The binder covers a mostly helical patch on the ribonuclease VapC from a Chloroflexota bacterium. Leucine, isoleucine, proline and phenylalanine side chains give the patch a nonpolar middle, with acidic and basic residues around it. All structures and outcomes here come from calculation, so every shift in binding is a prediction rather than a measurement.

The target sequence is: MPVFLDTNIILRHLLRDDEEKAYRCKDFLSQLEQAKIKARTSDIVIHEVVFVLERTYRQPKAEIRDLLLPIILFPGLILPGKRQYARAFDLYVGKNISFADASNAALMERLNITEVVSYDLHFDRIEGLKRIEP

The starting binder is: MNFFEGIDPSKVETEEQVREAFEKLFKRLYEEGVSPKEARNIGSELGSKIRQSTLEKAREKGILPTDVYDFFDIIRKAFNEFLEKFIKKAENN

Structure prediction before any mutation:
């Protein structure tokens, strides 16, 4: 039975603002990396990590991708649809759009959905999508 | 313009080399009159190239990604240092 991996475990490892906790979080994440243990997480956790790194710590989008995508893809981390995050991060960095919009665009591509009903002009930056208004 | 000419990310493995790479890049960006916004984007790209090279080498050696993140902090600190110097220099001109 897997445990749930919360936002702060990832953040303590990445920010290393508390040395002892950072070490323990690194050890736990290393076990997920090696598939020695399993943990479930959610898209909400992933988005919260991105938000904190980008808005609170002002890290560049490309650095956030380089830090977080490998963790998302750990074999022991259970997250349905997690492979879409590689594409979501490509859009996030390459089109300079919000992570939420990038994640939704990656989902639309996977589902072969080419039209989005939205007032958000940022969708116009994404090739292959047609934005329509209600 | 190839701002990365003479900078091989795959050969950047130490703090000194990280700092030399960013110093060379930002000096070139300043000489070419690159805006602070664009300089930040280009510097971030160099950081990413070094990080991706580091991850590739770690995988080839059986080193876990979690074991190289200390080096990523070195990259981030160097990037921020040289970007701040670039911005201050640009503001004074």
């Amino acid at each position: 039975m897997p445990v749930f991996l919360d936002t702060n475990i990832i953040l303590r490892h990445l920010l290393r603002d508390d040395e002892e906790k950072a070490y323990r979080c690194k050890d736990f994440l290393s076990q997920l990396e090696q598939a020695k243990i399993k943990a479930r997480t959610s898209d909400i956790v992933i988005h919260e990590v991105v938000f904190v790194l980008e808005r609170t710590y002002r890290q560049p989008k490309a650095e956030i991708r380089d830090l977080l995508l490998p963790i998302i893809l750990f074999p022991g981390l259970i997250l349905p649809g997690k492979r879409q995050y590689a594409r979501a991060f490509d859009l996030y960095v390459g089109k300079n759009i919000s992570f939420a919009d990038a994640s939704n665009a990656a989902l639309m591509e996977r589902l072969n959905i080419t039209e989005v009903v939205s007032y958000d002009l940022h969708f116009d930056r994404i090739e292959g999508l047609k934005r329509i208004e209600p | 313009m190839n701002f990365f000419e003479g900078i091989d990310p795959s050969k950047v493995e130490t703090e000194e080399q990280v700092r030399e790479a960013f110093e060379k890049l930002f000096k070139r960006l300043y000489e070419e009159g690159v805006s602070p916004k664009e300089a930040r984007n280009i510097g971030s790209e160099l950081g990413s190239k070094i990080r991706q090279s580091t991850l590739e080498k770690a995988r080839e050696k059986g080193i876990l990604p979690t074991d190289v993140y200390d080096f990523f902090d070195i990259i981030r600190k160097a990037f921020n240092e040289f970007l701040e110097k670039f911005i201050k220099k640009a503001e004074n001109n």

The binder makes contact mainly through its second and third helices. Along the second, Ser48, Arg51 and Gln52 converge on the target's Asp66. From the third, Tyr69 rests among the target's His13, Leu14, Leu67 and Ile71, while charged neighbours pair with target Arg16, Lys26 and Glu63. Each trial alters the binder and is compared with the working design, the best one so far, which at first is the starting sequence.

The first trial changes leucine 64 to isoleucine, proline 65 to alanine and phenylalanine 72 to isoleucine. Predicted binding is about the same. Ile64 lies against target Glu33 and Gln34, as the leucine did. Proline has no backbone NH, so alanine can replace its packing on Glu33 with a backbone hydrogen bond. Binder Thr66 gains contact with target Ser30, but Ile72 only grazes target Leu67, where the phenylalanine sat firmly. Gains and losses may cancel, and the changes are not kept.

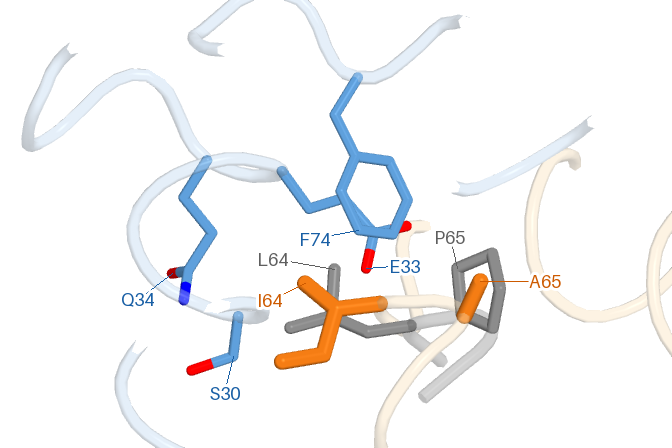
Leucine 64 to isoleucine and proline 65 to alanine near target Ser30, Glu33, Gln34 and Phe74, with old side chains gray, new ones orange and target residues blue. Each close-up shows one of several predicted models, with close polar atoms joined by dashes; some don't hold up in repeat predictions, and the text doesn't count them.

Trial 2 changes glutamine 52 to arginine, which is predicted to impair binding. The glutamine hydrogen-bonds to target Asp66, and arginine might seem a natural partner for that acid. The variant cannot be placed reliably, however, so its contacts are unknown. Perhaps a longer, positive side chain fits poorly so near binder Arg51 and target Arg65.

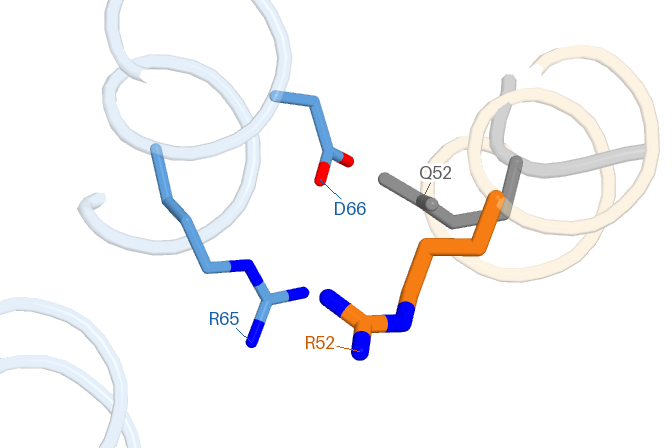
Glutamine 52 to arginine, beside target Arg65 and Asp66.

Trial 3 combines glutamine 52 to tyrosine, leucine 64 to arginine and tyrosine 69 to glycine. The result is expected to be a far weaker binder, and its position on the target is uncertain. Besides filling the nonpolar middle, Tyr69 hydrogen-bonds through its backbone to target Arg16 and donates a bond to the backbone of target Leu67. Glycine removes the ring and tends to loosen helices. That makes it a plausible culprit, but the other changes disturb contacts with target Asp66, Glu33 and Gln34, so the blame cannot be assigned.

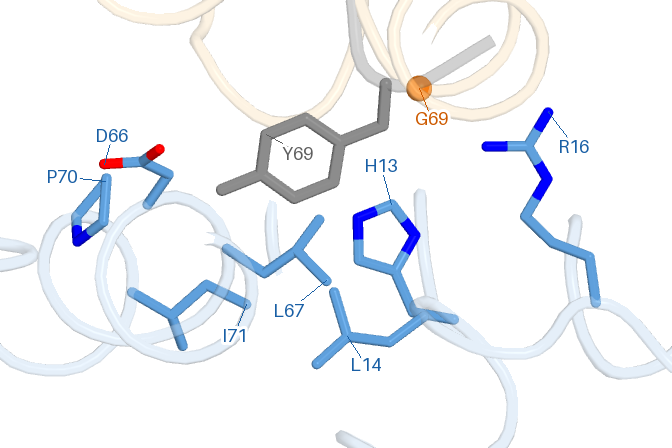
Tyrosine 69 to glycine, laid onto the earlier design's pose among target His13, Leu14, Arg16, Leu67 and Ile71.

In trial 4, aspartate 67 to glutamate leaves expected affinity essentially unchanged. Either acid forms a salt bridge with target Lys26, whose flexible side chain can probably accommodate the extra length. The backbone bond from binder Tyr69 to target Arg16 disappears at no evident cost. The working design keeps its aspartate.

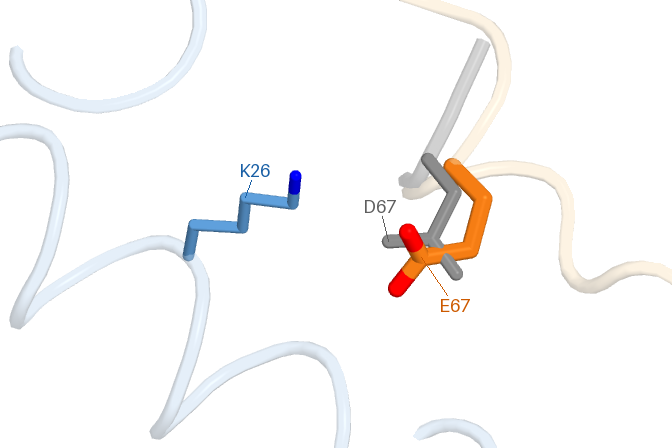
Aspartate 67 to glutamate, next to target Lys26.

Trial 5, arginine 51 to valine, is strongly disfavored by the calculation. The arginine lies along target Glu63 and Asp66 and forms a salt bridge with the latter. Valine is short and uncharged, so it probably can neither span the gap nor complement these acids. No dependable binding arrangement emerges.

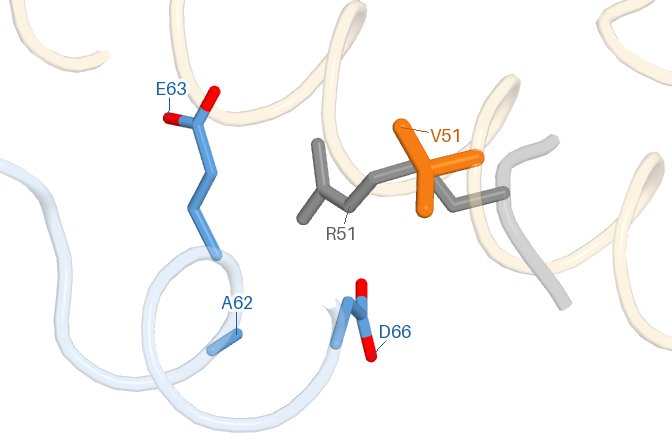
Arginine 51 to valine, facing target Ala62, Glu63 and Asp66.

Changing serine 48 to lysine in trial 6 is expected to reduce affinity sharply. The small serine hydrogen-bonds to both Arg65 and Asp66 of the target, which suggests a close approach between the chains. The model cannot settle where the variant sits, but lysine would plausibly crowd this spot and bring its charge close to Arg65.

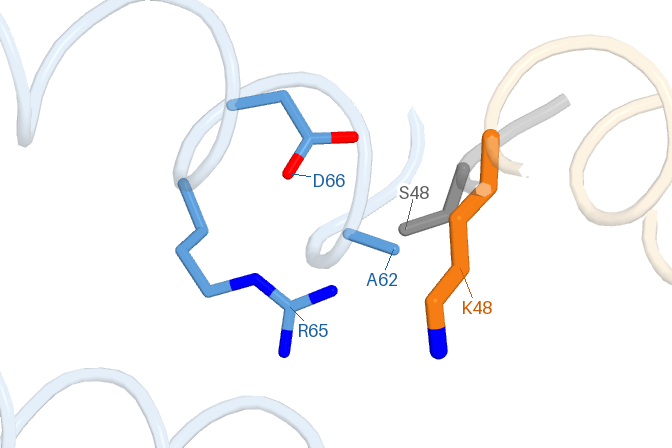
Serine 48 to lysine, near target Ala62, Arg65 and Asp66.

Trial 7 makes the changes leucine 55 to lysine, aspartate 67 to histidine and aspartate 70 to proline. Together they are expected to hurt a great deal, and the modelled complex becomes unreliable. Leu55 only brushes target Asp66 and Pro70, whereas the binder's aspartates form salt bridges with target Lys26 and Arg16. Both negative charges are removed, and proline may also distort the third helix right beside Tyr69. Any of these changes could contribute.

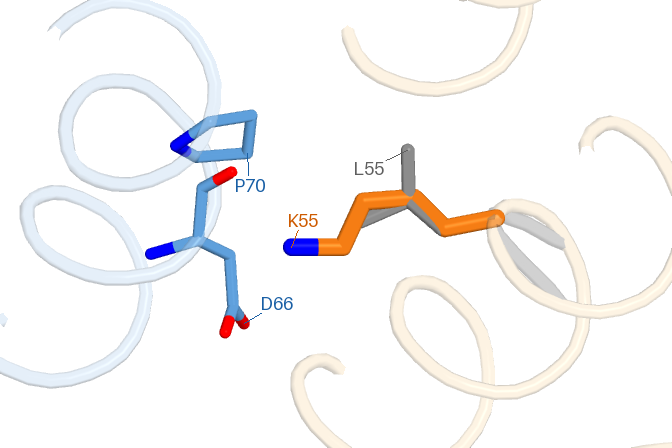
Leucine 55 to lysine, laid onto the earlier design's pose beside target Asp66 and Pro70.

With serine 44 to tryptophan, trial 8 is expected to give a weaker binder. The serine rests against Pro60 in a target loop. Aromatic rings often stack well on proline, but only if there is room. The variant has no clear placement, and a reasonable guess is that tryptophan is too large for the gap.

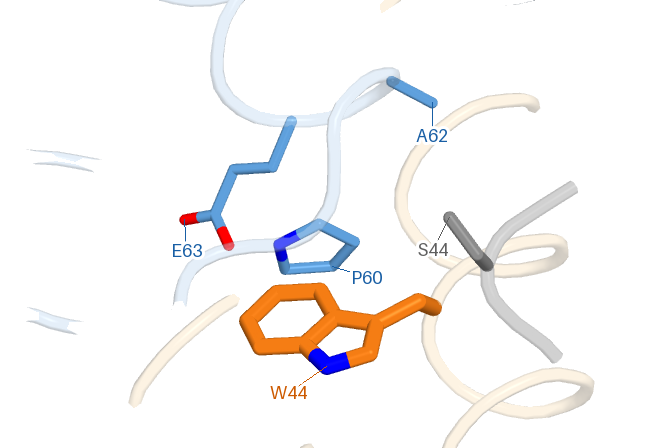
Serine 44 to tryptophan, near target Pro60, Ala62 and Glu63.

Trial 9 changes arginine 51 to proline and is predicted to impair binding severely. No trustworthy complex results. Like valine, proline lacks the reach and charge that let arginine engage target Glu63 and Asp66, and it may kink the second helix as well. The shared outcome suggests that losing the arginine is costly in itself.

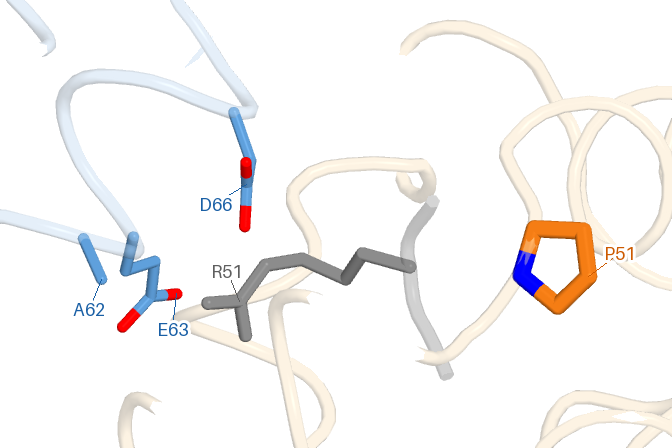
Arginine 51 to proline, laid onto the earlier design's pose opposite target Ala62, Glu63 and Asp66.

In trial 10, leucine 64 to serine is neither favored nor disfavored by the calculation. This loop residue goes from lying against target Glu33 and Gln34 to skimming Ser30 and Glu33. Binder Pro65 and Phe72 pick up contacts with target Pro70 and Asp66, respectively, while the hydrogen bond from binder Thr66 to Glu33 and the backbone bond from Tyr69 to target Arg16 drop out. The interface seems able to adjust to a smaller residue here, but the change is not adopted.

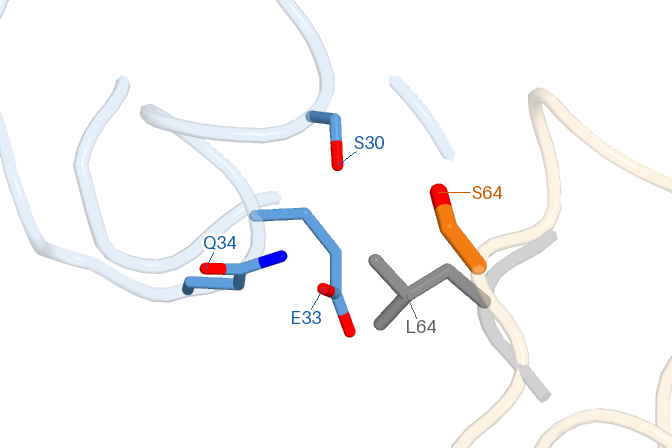
Leucine 64 to serine, beside target Ser30, Glu33 and Gln34.

Trial 11 changes leucine 55 to methionine, and this is predicted to improve binding. Where leucine hardly reaches target Asp66 and Pro70, methionine settles against Pro70. Its longer, unbranched side chain probably closes a small nonpolar gap. Binder Tyr69 again loses its backbone bond to target Arg16, apparently an affordable loss. The variant with Met55 becomes the working design.

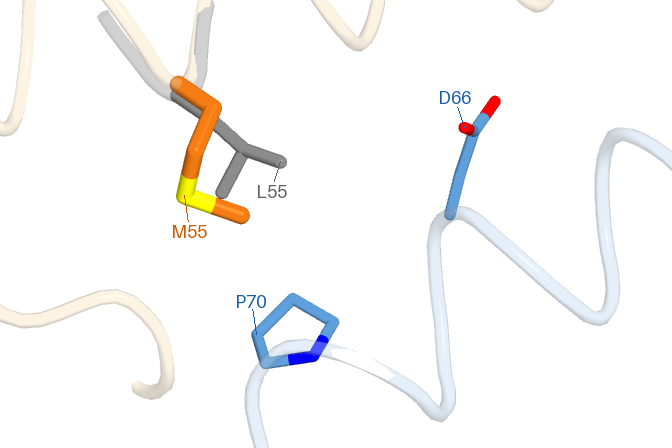
Leucine 55 to methionine, next to target Asp66 and Pro70.

Trial 12 brings together leucine 64 to arginine, proline 65 to tryptophan and phenylalanine 72 to glutamate. The calculation strongly disfavors the combination and finds no convincing placement for it. The original residues at 64 and 65 rest on target Glu33, and Phe72 covers target Leu67. A charge against that leucine could be costly, as could the added bulk at 64 and 65. Arg64 also appeared in trial 3, but neither trial isolates it.

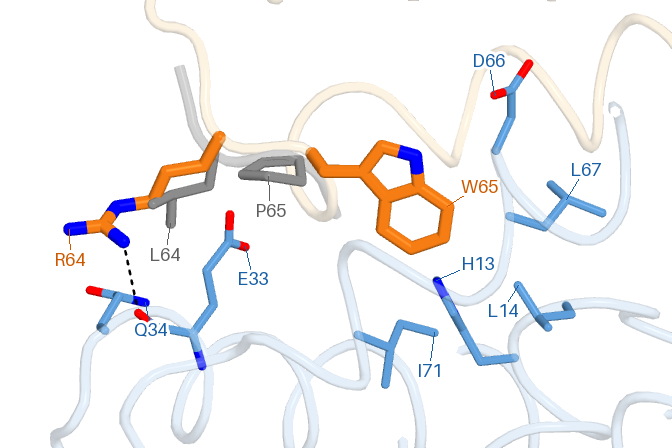
Proline 65 to tryptophan and leucine 64 to arginine, with target residues including Glu33, Gln34, Leu67 and Ile71.

Phenylalanine 79 to tyrosine, in trial 13, is expected to reduce affinity. Both rings sit against target Pro60. Binder Arg40 loses a hydrogen bond to the backbone of target Arg58, while binder Asp67 regains its salt bridge with target Lys26, which comes and goes between models. The added hydroxyl may disturb the fit along the target's loop, though the contacts give only a partial explanation.

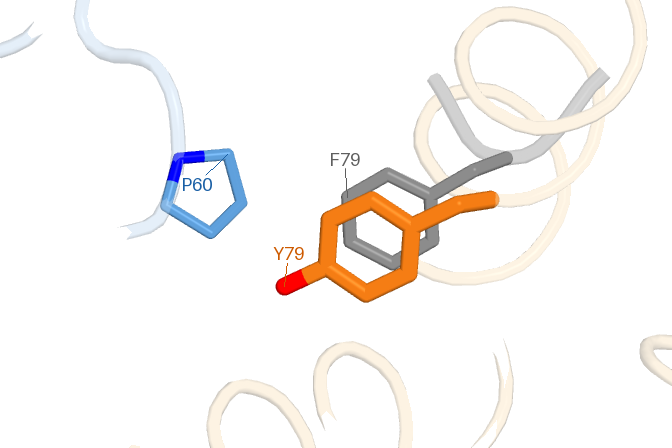
Phenylalanine 79 to tyrosine, beside target Pro60.

Trial 14 changes arginine 76 to phenylalanine, which is expected to hurt badly. The arginine lies against target Glu63, and in the starting model it also forms a salt bridge there. The variant's position is unresolved, but a rigid, uncharged ring is probably a poor neighbour for that carboxylate.

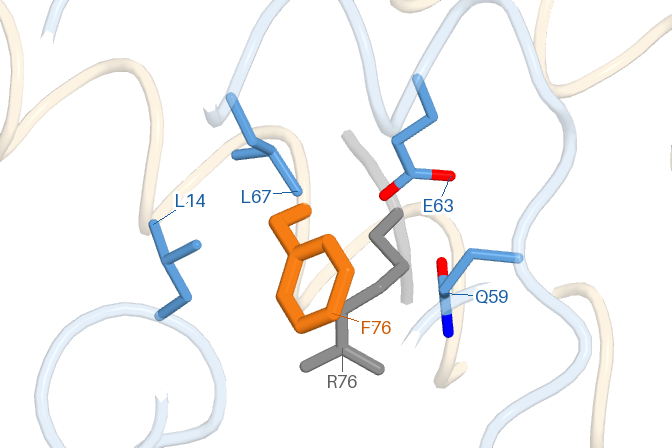
Arginine 76 to phenylalanine, near target Leu14, Gln59, Glu63 and Leu67.

In trial 15, proline 65 to tyrosine is predicted to improve binding greatly. Proline, at the start of the third helix, simply rests on target Glu33. Tyrosine hydrogen-bonds to that glutamate through its backbone, lays its ring against target Pro70, Ile71 and Phe74, and bonds to the backbone of target Leu67. Binder Met55 gives up its contact with Pro70. Alanine made the same bond to Glu33 in trial 1 without a net gain, so the side chain probably matters too, although other changes accompanied that alanine. Tyr65 joins Met55 in the working design.

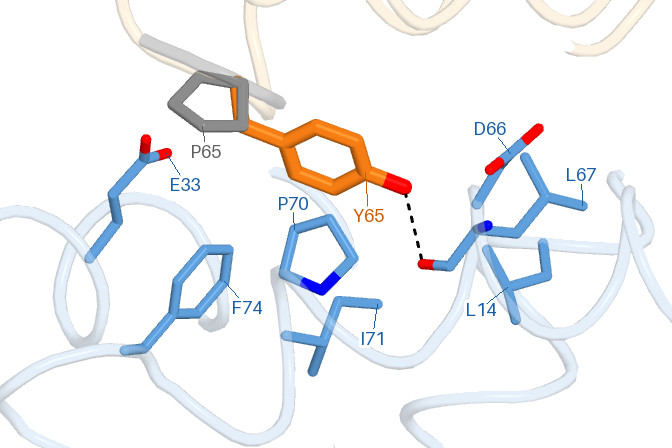
Proline 65 to tyrosine, among target Glu33, Leu67, Pro70, Ile71 and Phe74.

Trial 16, glutamate 84 to aspartate, makes no appreciable difference to predicted binding. Neither residue keeps a consistent contact with the target, and the charge is conserved. The working design stays as it is.

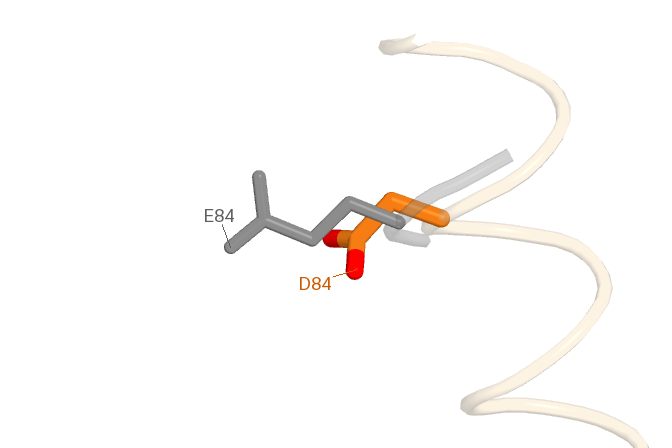
Glutamate 84 to aspartate, with no target residue close enough to be drawn.

Trial 17 combines lysine 37 to glutamate, tyrosine 65 to leucine and glutamate 84 to aspartate. This set is expected to enhance affinity. Leu65 keeps the backbone bond to target Glu33 but loses tyrosine's other contacts, and binder Asp67 recovers its salt bridge with target Lys26. Positions 37 and 84 have no lasting contact with the target before or after. The contacts do not readily explain the gain. Asp84 alone made no difference, and the effects of Glu37 and Leu65 cannot be separated. All three changes are carried forward.

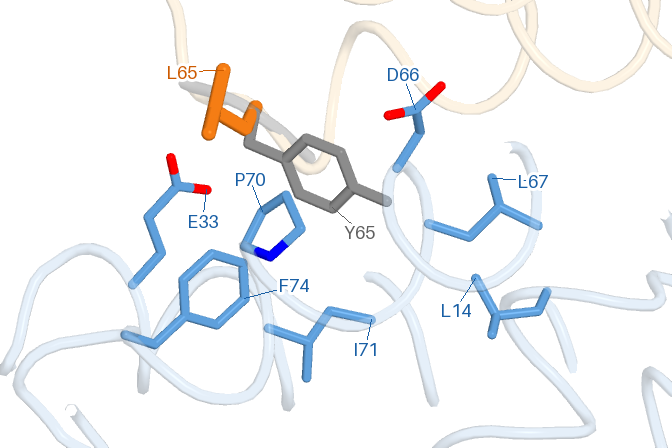
Tyrosine 65 to leucine, among target Glu33, Leu67, Pro70, Ile71 and Phe74.

This variant is the best design overall, differing from the start by Glu37, Met55, Leu65 and Asp84. Its interface is modelled with confidence, and it is expected to be a far stronger binder than the starting design.

Its sequence is: MNFFEGIDPSKVETEEQVREAFEKLFKRLYEEGVSPEEARNIGSELGSKIRQSTMEKAREKGILLTDVYDFFDIIRKAFNEFLDKFIKKAENN

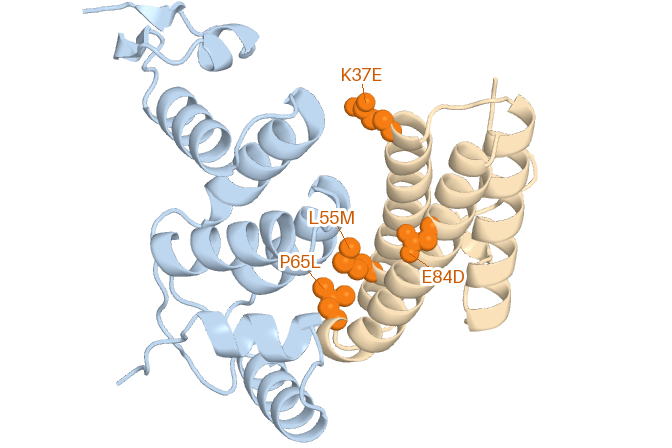
The whole final complex, with the target pale blue, the binder pale orange and the side chains that differ from the start as orange spheres.

On this target, the predictions favor a binder that complements Glu63 and Asp66 with arginines at its own positions 51 and 76, supported by a small hydrogen-bonding residue at 48 and glutamine at 52. They favor keeping serine at 44 and phenylalanine at 79 against target Pro60. The best design also retains Tyr69 and Phe72 over the nonpolar middle, and acids at 67 and 70 facing target Lys26 and Arg16, although these were removed only in combined trials.

The predicted gains centre on the binder's position 65, where tyrosine or leucine offers target Glu33 a backbone NH along with a sizeable hydrophobic side chain, and on methionine at 55, whose contact with target Pro70 does not persist. Position 64 tolerates isoleucine or serine, and either acid serves at 67. The calculations argue against tryptophan at 44, longer basic residues at 48 or 52, an added hydroxyl at 79, and uncharged replacements for the arginines at 51 and 76. Glycine or proline within the contacting helices also appears only in strongly disfavored variants.